The target is the UPF0102 protein BABL1_gene_376 from Candidatus Dependentiae.

Target sequence: MKDKITLGLEGENLVAQYLEDKGFEIIDKNYRTKYGEIDIIARNNDLISFVEVKLRQNPKFYLSDLISLSKQNKIIRTALNYTMVKGLSNYILRFDVALVEVFNDTVNINYIENAFTKLD

Starting minibinder: QEFDEEREERYAQQFMQMFYVLRDPEELEDFEELAEELDDEEAREYMKKALEAVKQGDLEQFVEYFRKYEEARAKAQ

Predicted structure:
């Protein structure tokens, strides 16, 4: 079954596997605070990637239509909170977006490194 | 060399972002509560000093005390 709920659950698992294939260790999933949530947190050497996973079934949407500036700021604040709480400030932090693209019954991951980098 | 400079700039930007997040009163209050809950006295005192540096707008002192907080936390295991 390939409805949106199933694709959402499978999408996070696919992104986690994609990251592991790239040499990342998945160090947390669905990290949540009262200010926001991060879908996947992955580490590779001195790099920590905070990854937002989005289902994309319509190629006409821009990235900004998928993740608002307000949502980006919540993700960044939550990631900095995670970093401070876990003592990871010596790592380089990166904010990535993984688009799980479902077009014509195919599923692809479009992985966008450094999708956003700063608070406004 | 060139990579080292880019890396140091990234670290500086990250500490600046942490600093500005903590100047939000709700974030600062949350971390002040976290500091009072720390079991290790040395880590608690360095976190408090880092948060005071935030209040005074002193980025360099924030970086110094926050790094000491992390070191103390690691020793406490």
């Amino acid at each position: 079954m390939k409805d949106k709920i199933t694709l959402g659950l499978e999408g996070e698992n696919l992104v986690a596997q994609y990251l592991e294939d790239k040499g990342f260790e998945i160090i947390d999933k669905n990290y949540r605070t009262k200010y926001g949530e991060i879908d996947i947190i992955a580490r590779n050497n001195d790099l920590i990637s905070f990854v937002e996973v989005k289902l994309r079934q319509n190629p006409k949407f821009y990235l900004s239509d998928l993740i608002s500036l307000s949502k980006q700021n919540k993700i960044i604040r939550t990631a900095l909170n995670y970093t401070m709480v876990k003592g990871l400030s010596n790592y380089i932090l990166r904010f990535d977006v993984a688009l799980v693209e479902v077009f014509n019954d195919t599923v692809n991951i479009n992985y966008i490194e450094n999708a956003f980098t700063k608070l406004d | 060399q060139e990579f080292d400079e880019e890396r140091e700039e990234r670290y500086a930007q990250q500490f600046m972002q942490m600093f500005y997040v903590l100047r939000d009163p709700e974030e600062l209050e949350d971390f002040e509560e976290l500091a009072e809950e720390l079991d290790d006295e040395e880590a608690r005192e360095y976190m408090k000093k880092a948060l005071e540096a935030v209040k005074q707008g002193d980025l360099e002192q924030f970086v110094e005390y926050f790094r000491k907080y992390e070191e103390a936390r690691a020793k406490a295991q």

All structures and binding effects described here are computed predictions, and none has been measured.

The first mutant changes the binder's phenylalanine 66 to leucine and glutamate 70 to glycine. Phe66 lies against target Met84 and Ser89, while Glu70 touches Gly87 and hydrogen-bonds to Ser89. Predicted binding is greatly improved, making this the current lead. Leu66 hydrogen-bonds to target Ser89 through its backbone, Gly70 only grazes the loop there, and binder Met18 gains contact with target Leu80. Smaller side chains may let helix 4 settle against the loop, though neither change is tested alone.

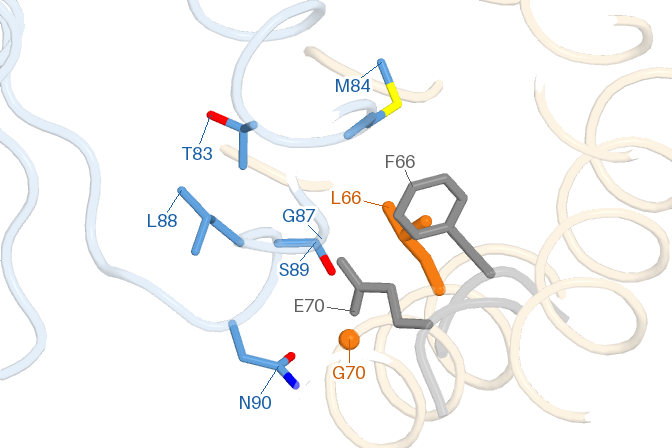
Phenylalanine 66 to leucine and glutamate 70 to glycine near target Met84, Gly87 and Ser89, with old side chains gray, new ones orange and target residues blue. Throughout, dashed lines are the polar contacts of just the one model drawn; a bond that most other predictions lack is treated as absent in the text.

Next, binder tyrosine 69 goes to glutamine and glycine 70 to tyrosine. Tyr69 hydrogen-bonds to the backbone of target Met84 and touches Gly87, beside Gly70. Computed binding drops sharply, and the lead stands. No reliable binding arrangement emerges, so crowding by a ring at 70 and loss of Tyr69's bond are only possible explanations.

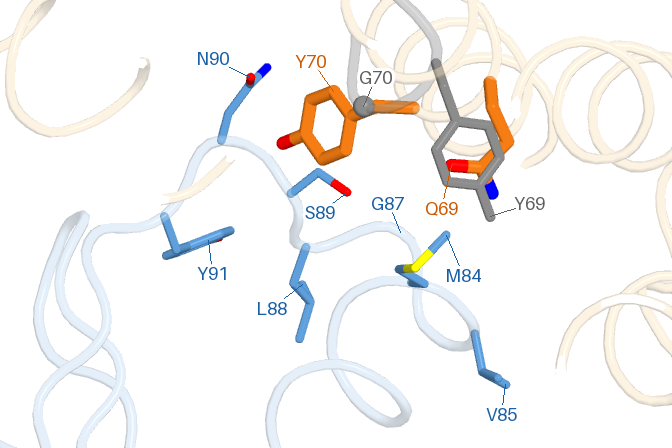
Tyrosine 69 to glutamine and glycine 70 to tyrosine near target Met84, Gly87 and Ser89.

Another mutant takes binder valine 21 to leucine and phenylalanine 31 to tryptophan. Val21 touches target Arg77, and Phe31 covers Asn81, Met84 and Val85. The modelled interaction gets weaker, so both are dropped. Leu21 also reaches target Leu80, but Trp31 keeps only Met84, suggesting that the larger ring fits this helix poorly.

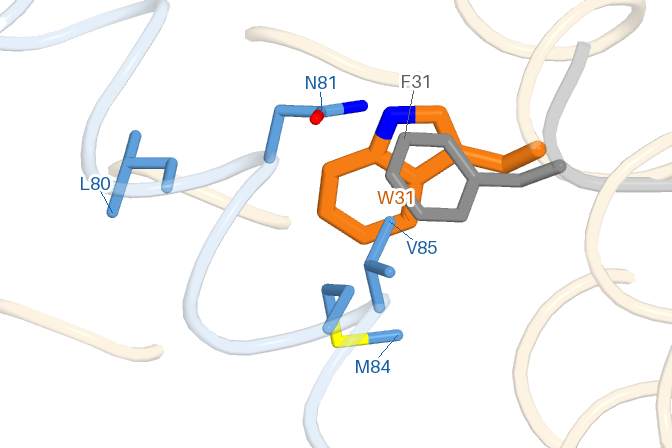
Phenylalanine 31 to tryptophan near target Asn81, Met84 and Val85.

Binder glutamate 27 to valine is then paired with arginine 73 to tyrosine. Glu27 rests on target Tyr35 and forms a salt bridge with Arg77, while Arg73 hydrogen-bonds to the Val85 backbone. Predicted binding is reduced, and the lead is kept. Tyr73 preserves that bond and adds target Lys86, whereas Val27 hardly reaches its neighbours, making it the likelier cause.

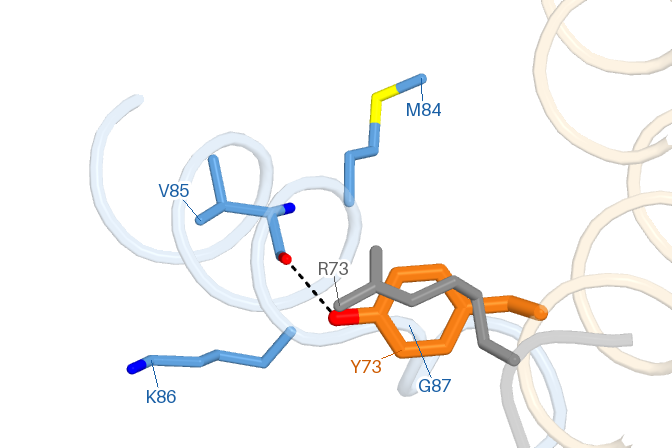
Arginine 73 to tyrosine near target Val85, Lys86 and Gly87.

The next changes are binder glutamate 26 to tyrosine, at a salt bridge with target Lys34, and arginine 73 to phenylalanine, at the bond to target Val85. Computed binding goes down, and neither is retained. Tyr26 finds no lasting partner, and Phe73 touches target Lys86 and Gly87 without the hydrogen bond. Either change could be responsible.

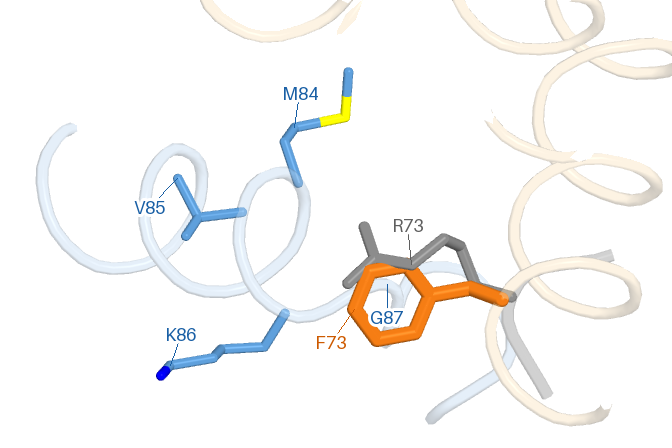
Arginine 73 to phenylalanine near target Val85, Lys86 and Gly87.

Now binder glutamate 27 goes to arginine and phenylalanine 31 to tyrosine, altering the partners of target Arg77 and of Asn81, Met84 and Val85. This weakens the modelled interaction, leaving the lead in place. Arg27 puts a positive charge near target Arg77, which probably repels it. Tyr31 hydrogen-bonds to target Asn81 but gives up nonpolar contact with Val85.

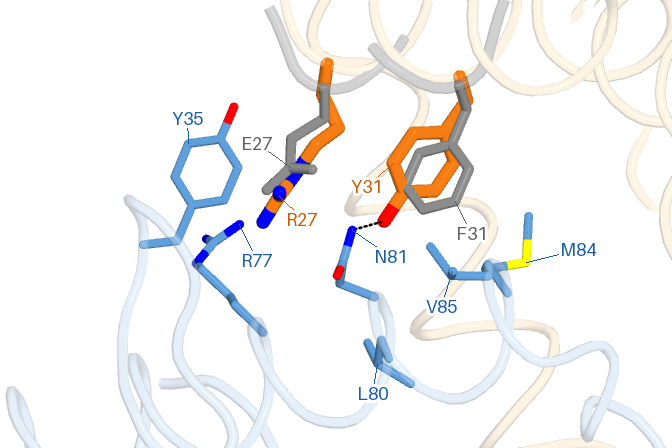
Glutamate 27 to arginine and phenylalanine 31 to tyrosine near target Tyr35, Arg77, Asn81 and Met84.

In helix 1, binder tyrosine 11 and valine 21 each change to leucine. Tyr11 touches target Asn90 and Ile92 and hydrogen-bonds to the Asn90 backbone, while Val21 meets Arg77. Predicted binding is improved, and this mutant becomes the current lead. The leucines keep the same neighbours without that bond, and binder Phe15 regains a contact with target Ser89 that the first mutant lost. The helix may now sit more snugly. Leu21's presence here also points to Trp31 as the earlier problem.

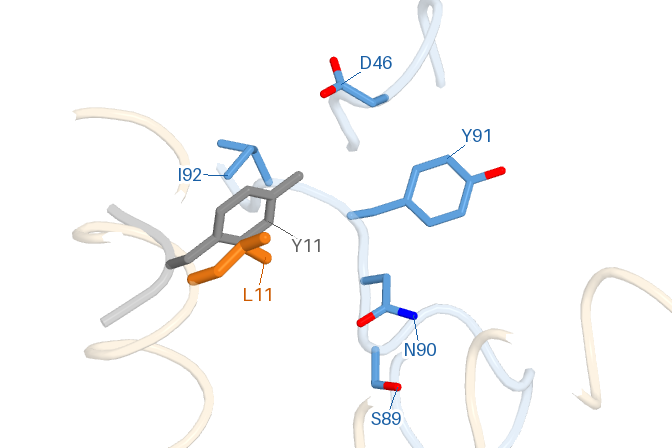
Tyrosine 11 to leucine near target Asn90 and Ile92.

The following mutant changes binder arginine 10 to isoleucine and methionine 18 to glutamate. Arg10 touches target Ile92 and bonds to the Leu93 backbone, and Met18 nestles among Leu80, Thr83, Met84 and Ser89. Computed binding falls, so the lead stays. Ile10 loses the backbone bond. Glu18 hydrogen-bonds to target Thr83, but burying a charge between Leu80 and Met84 is probably costly.

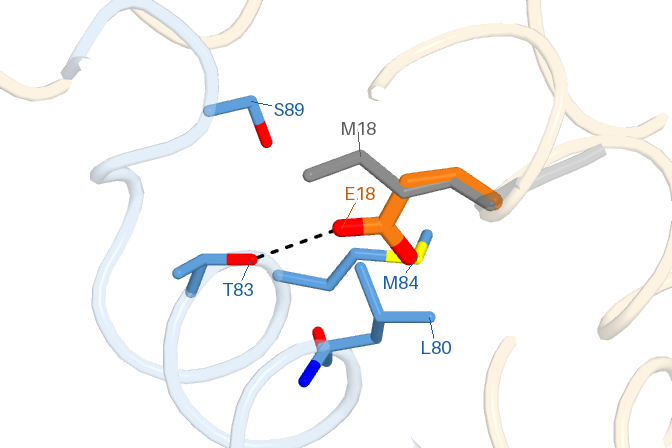
Methionine 18 to glutamate near target Leu80, Thr83, Met84 and Ser89.

Binder glutamate 26 to leucine and glutamate 27 to histidine replace the salt-bridge partners of target Lys34 and Arg77. Predicted binding is essentially unchanged, and the lead is retained. Both bridges vanish, as does the one from binder Asp24 to target Arg77. Leu26's backbone hydrogen-bonds to target Tyr35 and His27 lies against that ring, which may compensate. These bridges therefore look replaceable.

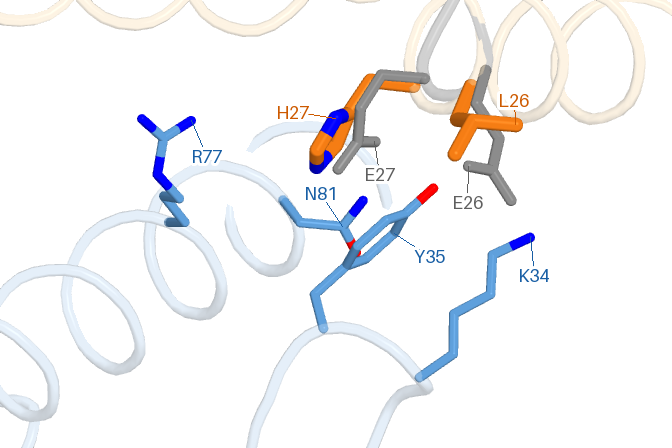
Glutamate 26 to leucine and glutamate 27 to histidine near target Lys34, Tyr35 and Arg77.

Next come binder leucine 34 to tyrosine and arginine 67 to lysine. Leu34 touches target Val85, and Arg67's backbone hydrogen-bonds to Asn90. The modelled interaction is weaker, and both are set aside. Tyr34 adds a bond to the target's Val85 backbone, while Lys67 barely reaches Asn90. The looser hold on that loop may outweigh the gain.

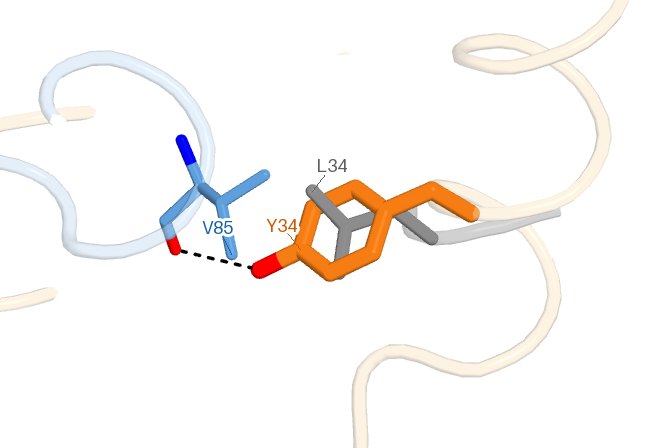
Leucine 34 to tyrosine beside target Val85.

Binder aspartate 39 to lysine is combined with arginine 73 to tyrosine. Asp39 sits in a loop with no stable target contact, and Arg73 bonds to the target's Val85 backbone and touches Gly87. Computed binding goes up, giving a new current lead. Tyr73 rests against target Lys86, binder Tyr69 takes over the Val85 bond, and Leu66 reaches target Met84. Lys39 makes no lasting contact, so the rearrangement around helix 4 is the likelier reason, though an effect of its charge remains possible.

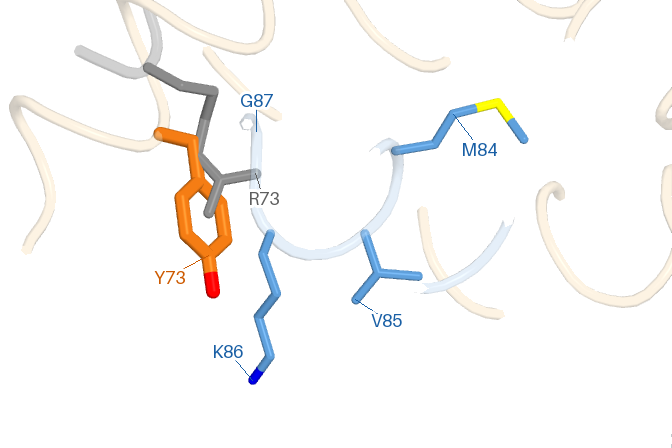
Arginine 73 to tyrosine near target Met84, Val85, Lys86 and Gly87.

From this lead, binder glutamine 17 goes to phenylalanine and glutamate 27 to arginine. Gln17 touches target Leu80 and Lys118, and Glu27 pairs with Arg77. Predicted binding is greatly reduced, and the mutant is discarded. Phe17 trades its partners for target Leu119. Arg27 bonds to target Asn81, but Arg77 loses its bridges to both position 27 and binder Asp24. Reversed charge and a displaced side chain at 17 may both contribute.

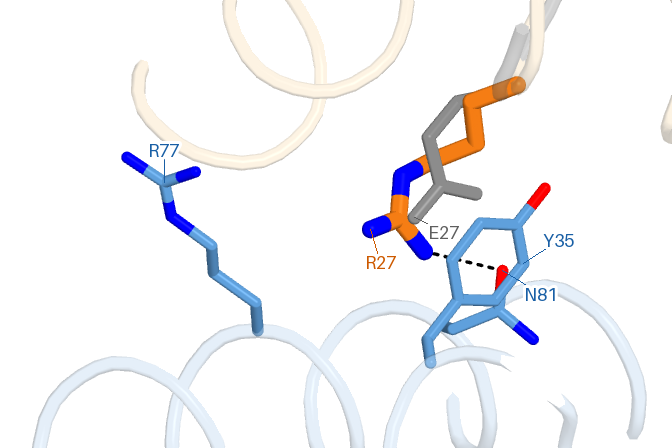
Glutamate 27 to arginine near target Tyr35, Arg77 and Asn81.

Another mutant changes binder methionine 18 to serine and glutamate 27 to valine, at the contacts with the target's Leu80 and Met84 patch and with Tyr35 and Arg77. Computed binding goes down, so the lead holds. Ser18 keeps only target Met84, and Val27 only Tyr35. Both seem too short to cover the original surface.

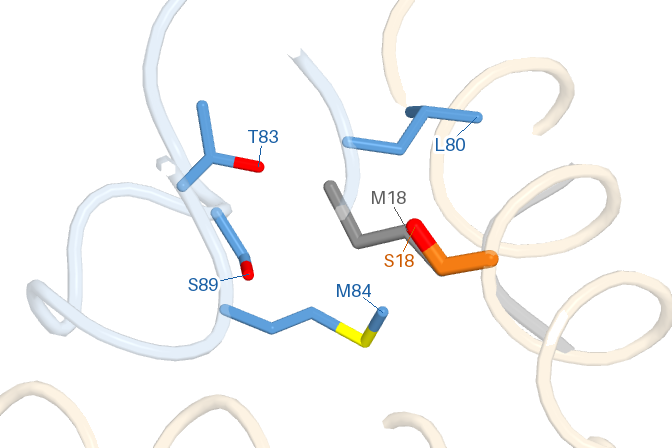
Methionine 18 to serine near target Leu80, Thr83, Met84 and Ser89.

Binder glutamate 27 to valine, at target Tyr35 and Arg77, is also tried with glutamate 36 to asparagine, which replaces a residue lacking steady target contact. The modelled interaction weakens, and neither is kept. Asn36 also stays clear of the target, so Val27 is the probable cause. It loses target Arg77 and lacks the polar ring that may let histidine compensate.

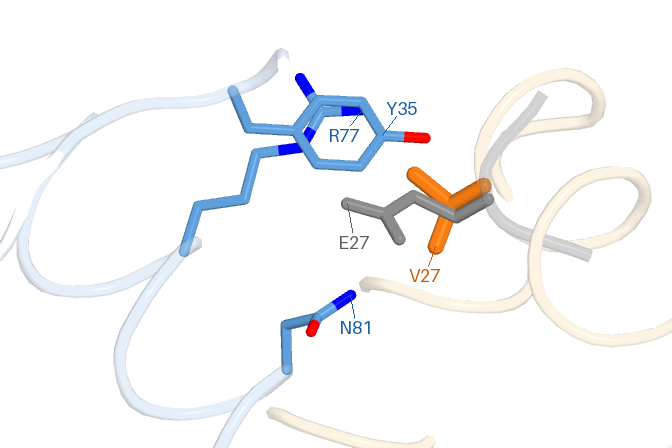
Glutamate 27 to valine near target Tyr35 and Arg77.

Binder arginine 10 to threonine and phenylalanine 15 to arginine alter the contacts with target Ile92 and Leu93 and with Ser89. Predicted binding is much reduced, and the lead remains. Thr10 loses the bond to target Leu93, Arg15 bonds to Asn90 instead of covering Ser89, and binder Met18 slips off target Thr83 and Ser89. Helix 1 appears to be unseated.

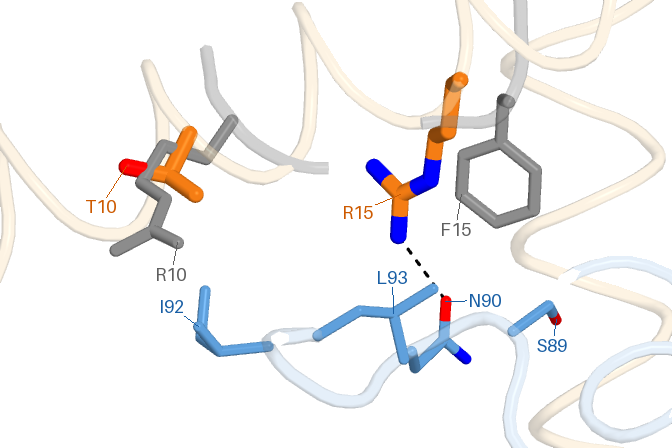
Arginine 10 to threonine and phenylalanine 15 to arginine near target Ser89, Asn90, Ile92 and Leu93.

Then binder methionine 18 changes to valine, at the patch around target Met84, and glutamate 27 to arginine, opposite target Arg77. Computed binding falls steeply, and both are rejected. The complex cannot be modelled reliably, so contacts offer no explanation, though a short residue at 18 and a positive one at 27 have each appeared in weaker predictions before.

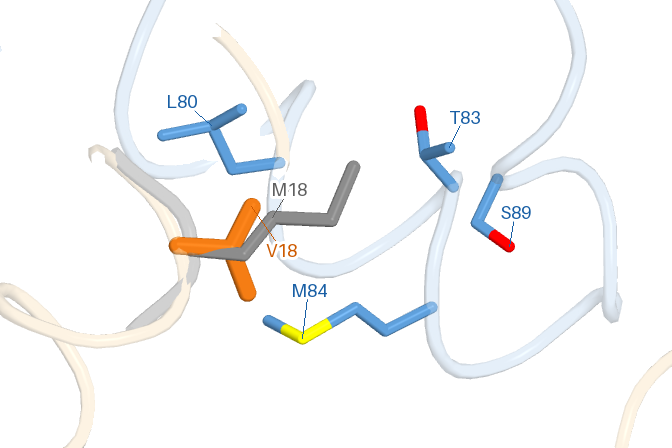
Methionine 18 to valine, overlaid on the lead's pose, near target Leu80, Thr83, Met84 and Ser89.

Binder leucine 22 to methionine and tyrosine 73 to aspartate replace residues touching target Met84 and Lys86, respectively. The modelled interaction gets far weaker, and the lead stays. Met22 keeps target Met84, but Asp73 leaves Lys86 for Gly87, and binder Glu26 loses target Lys34. A short, negative side chain may sit poorly near the backbone carbonyls at this helix end, although Met22 could share the blame.

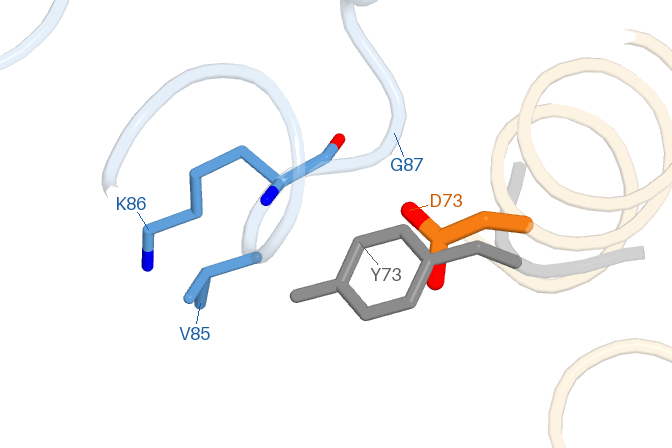
Tyrosine 73 to aspartate near target Val85, Lys86 and Gly87.

The best design overall carries Leu11, Leu21, Lys39, Leu66, Gly70 and Tyr73. Its predicted binding is greatly improved over the start, and its interface is modelled with confidence.

Final sequence: QEFDEEREERLAQQFMQMFYLLRDPEELEDFEELAEELKDEEAREYMKKALEAVKQGDLEQFVEYLRKYGEAYAKAQ

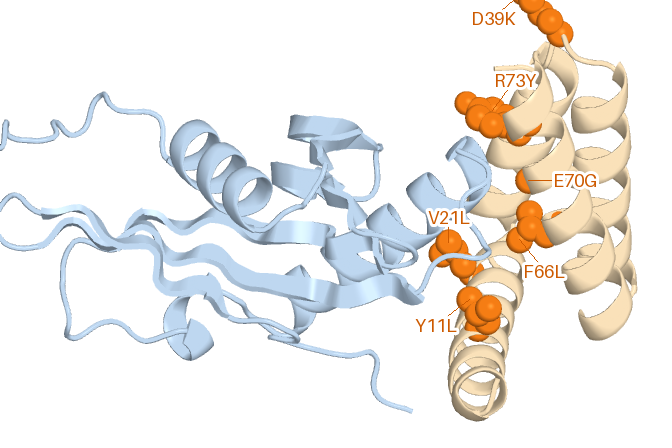
The final complex, with the target pale blue, the binder pale orange and side chains that differ from the start as orange spheres.

The predictions favor nonpolar cover for the target's helix around Leu80, Met84 and Val85, supplied by binder Met18, Leu21, Leu22, Phe31 and Leu34. Along the target's following loop and strand, they favor compact Leu66 and Gly70, aromatic Phe15, Tyr69 and Tyr73, Leu11 against target Ile92, and backbone hydrogen bonds from binder Arg10 and Gln14. Facing target Lys34, Tyr35 and Arg77, acidic residues work well, though leucine at 26 with histidine at 27 is tolerated. Judging from paired changes, the things to avoid are short or charged residues at 18, valine or arginine at 27, larger rings at 31, short residues at 10, bulk at 70 and aspartate at 73.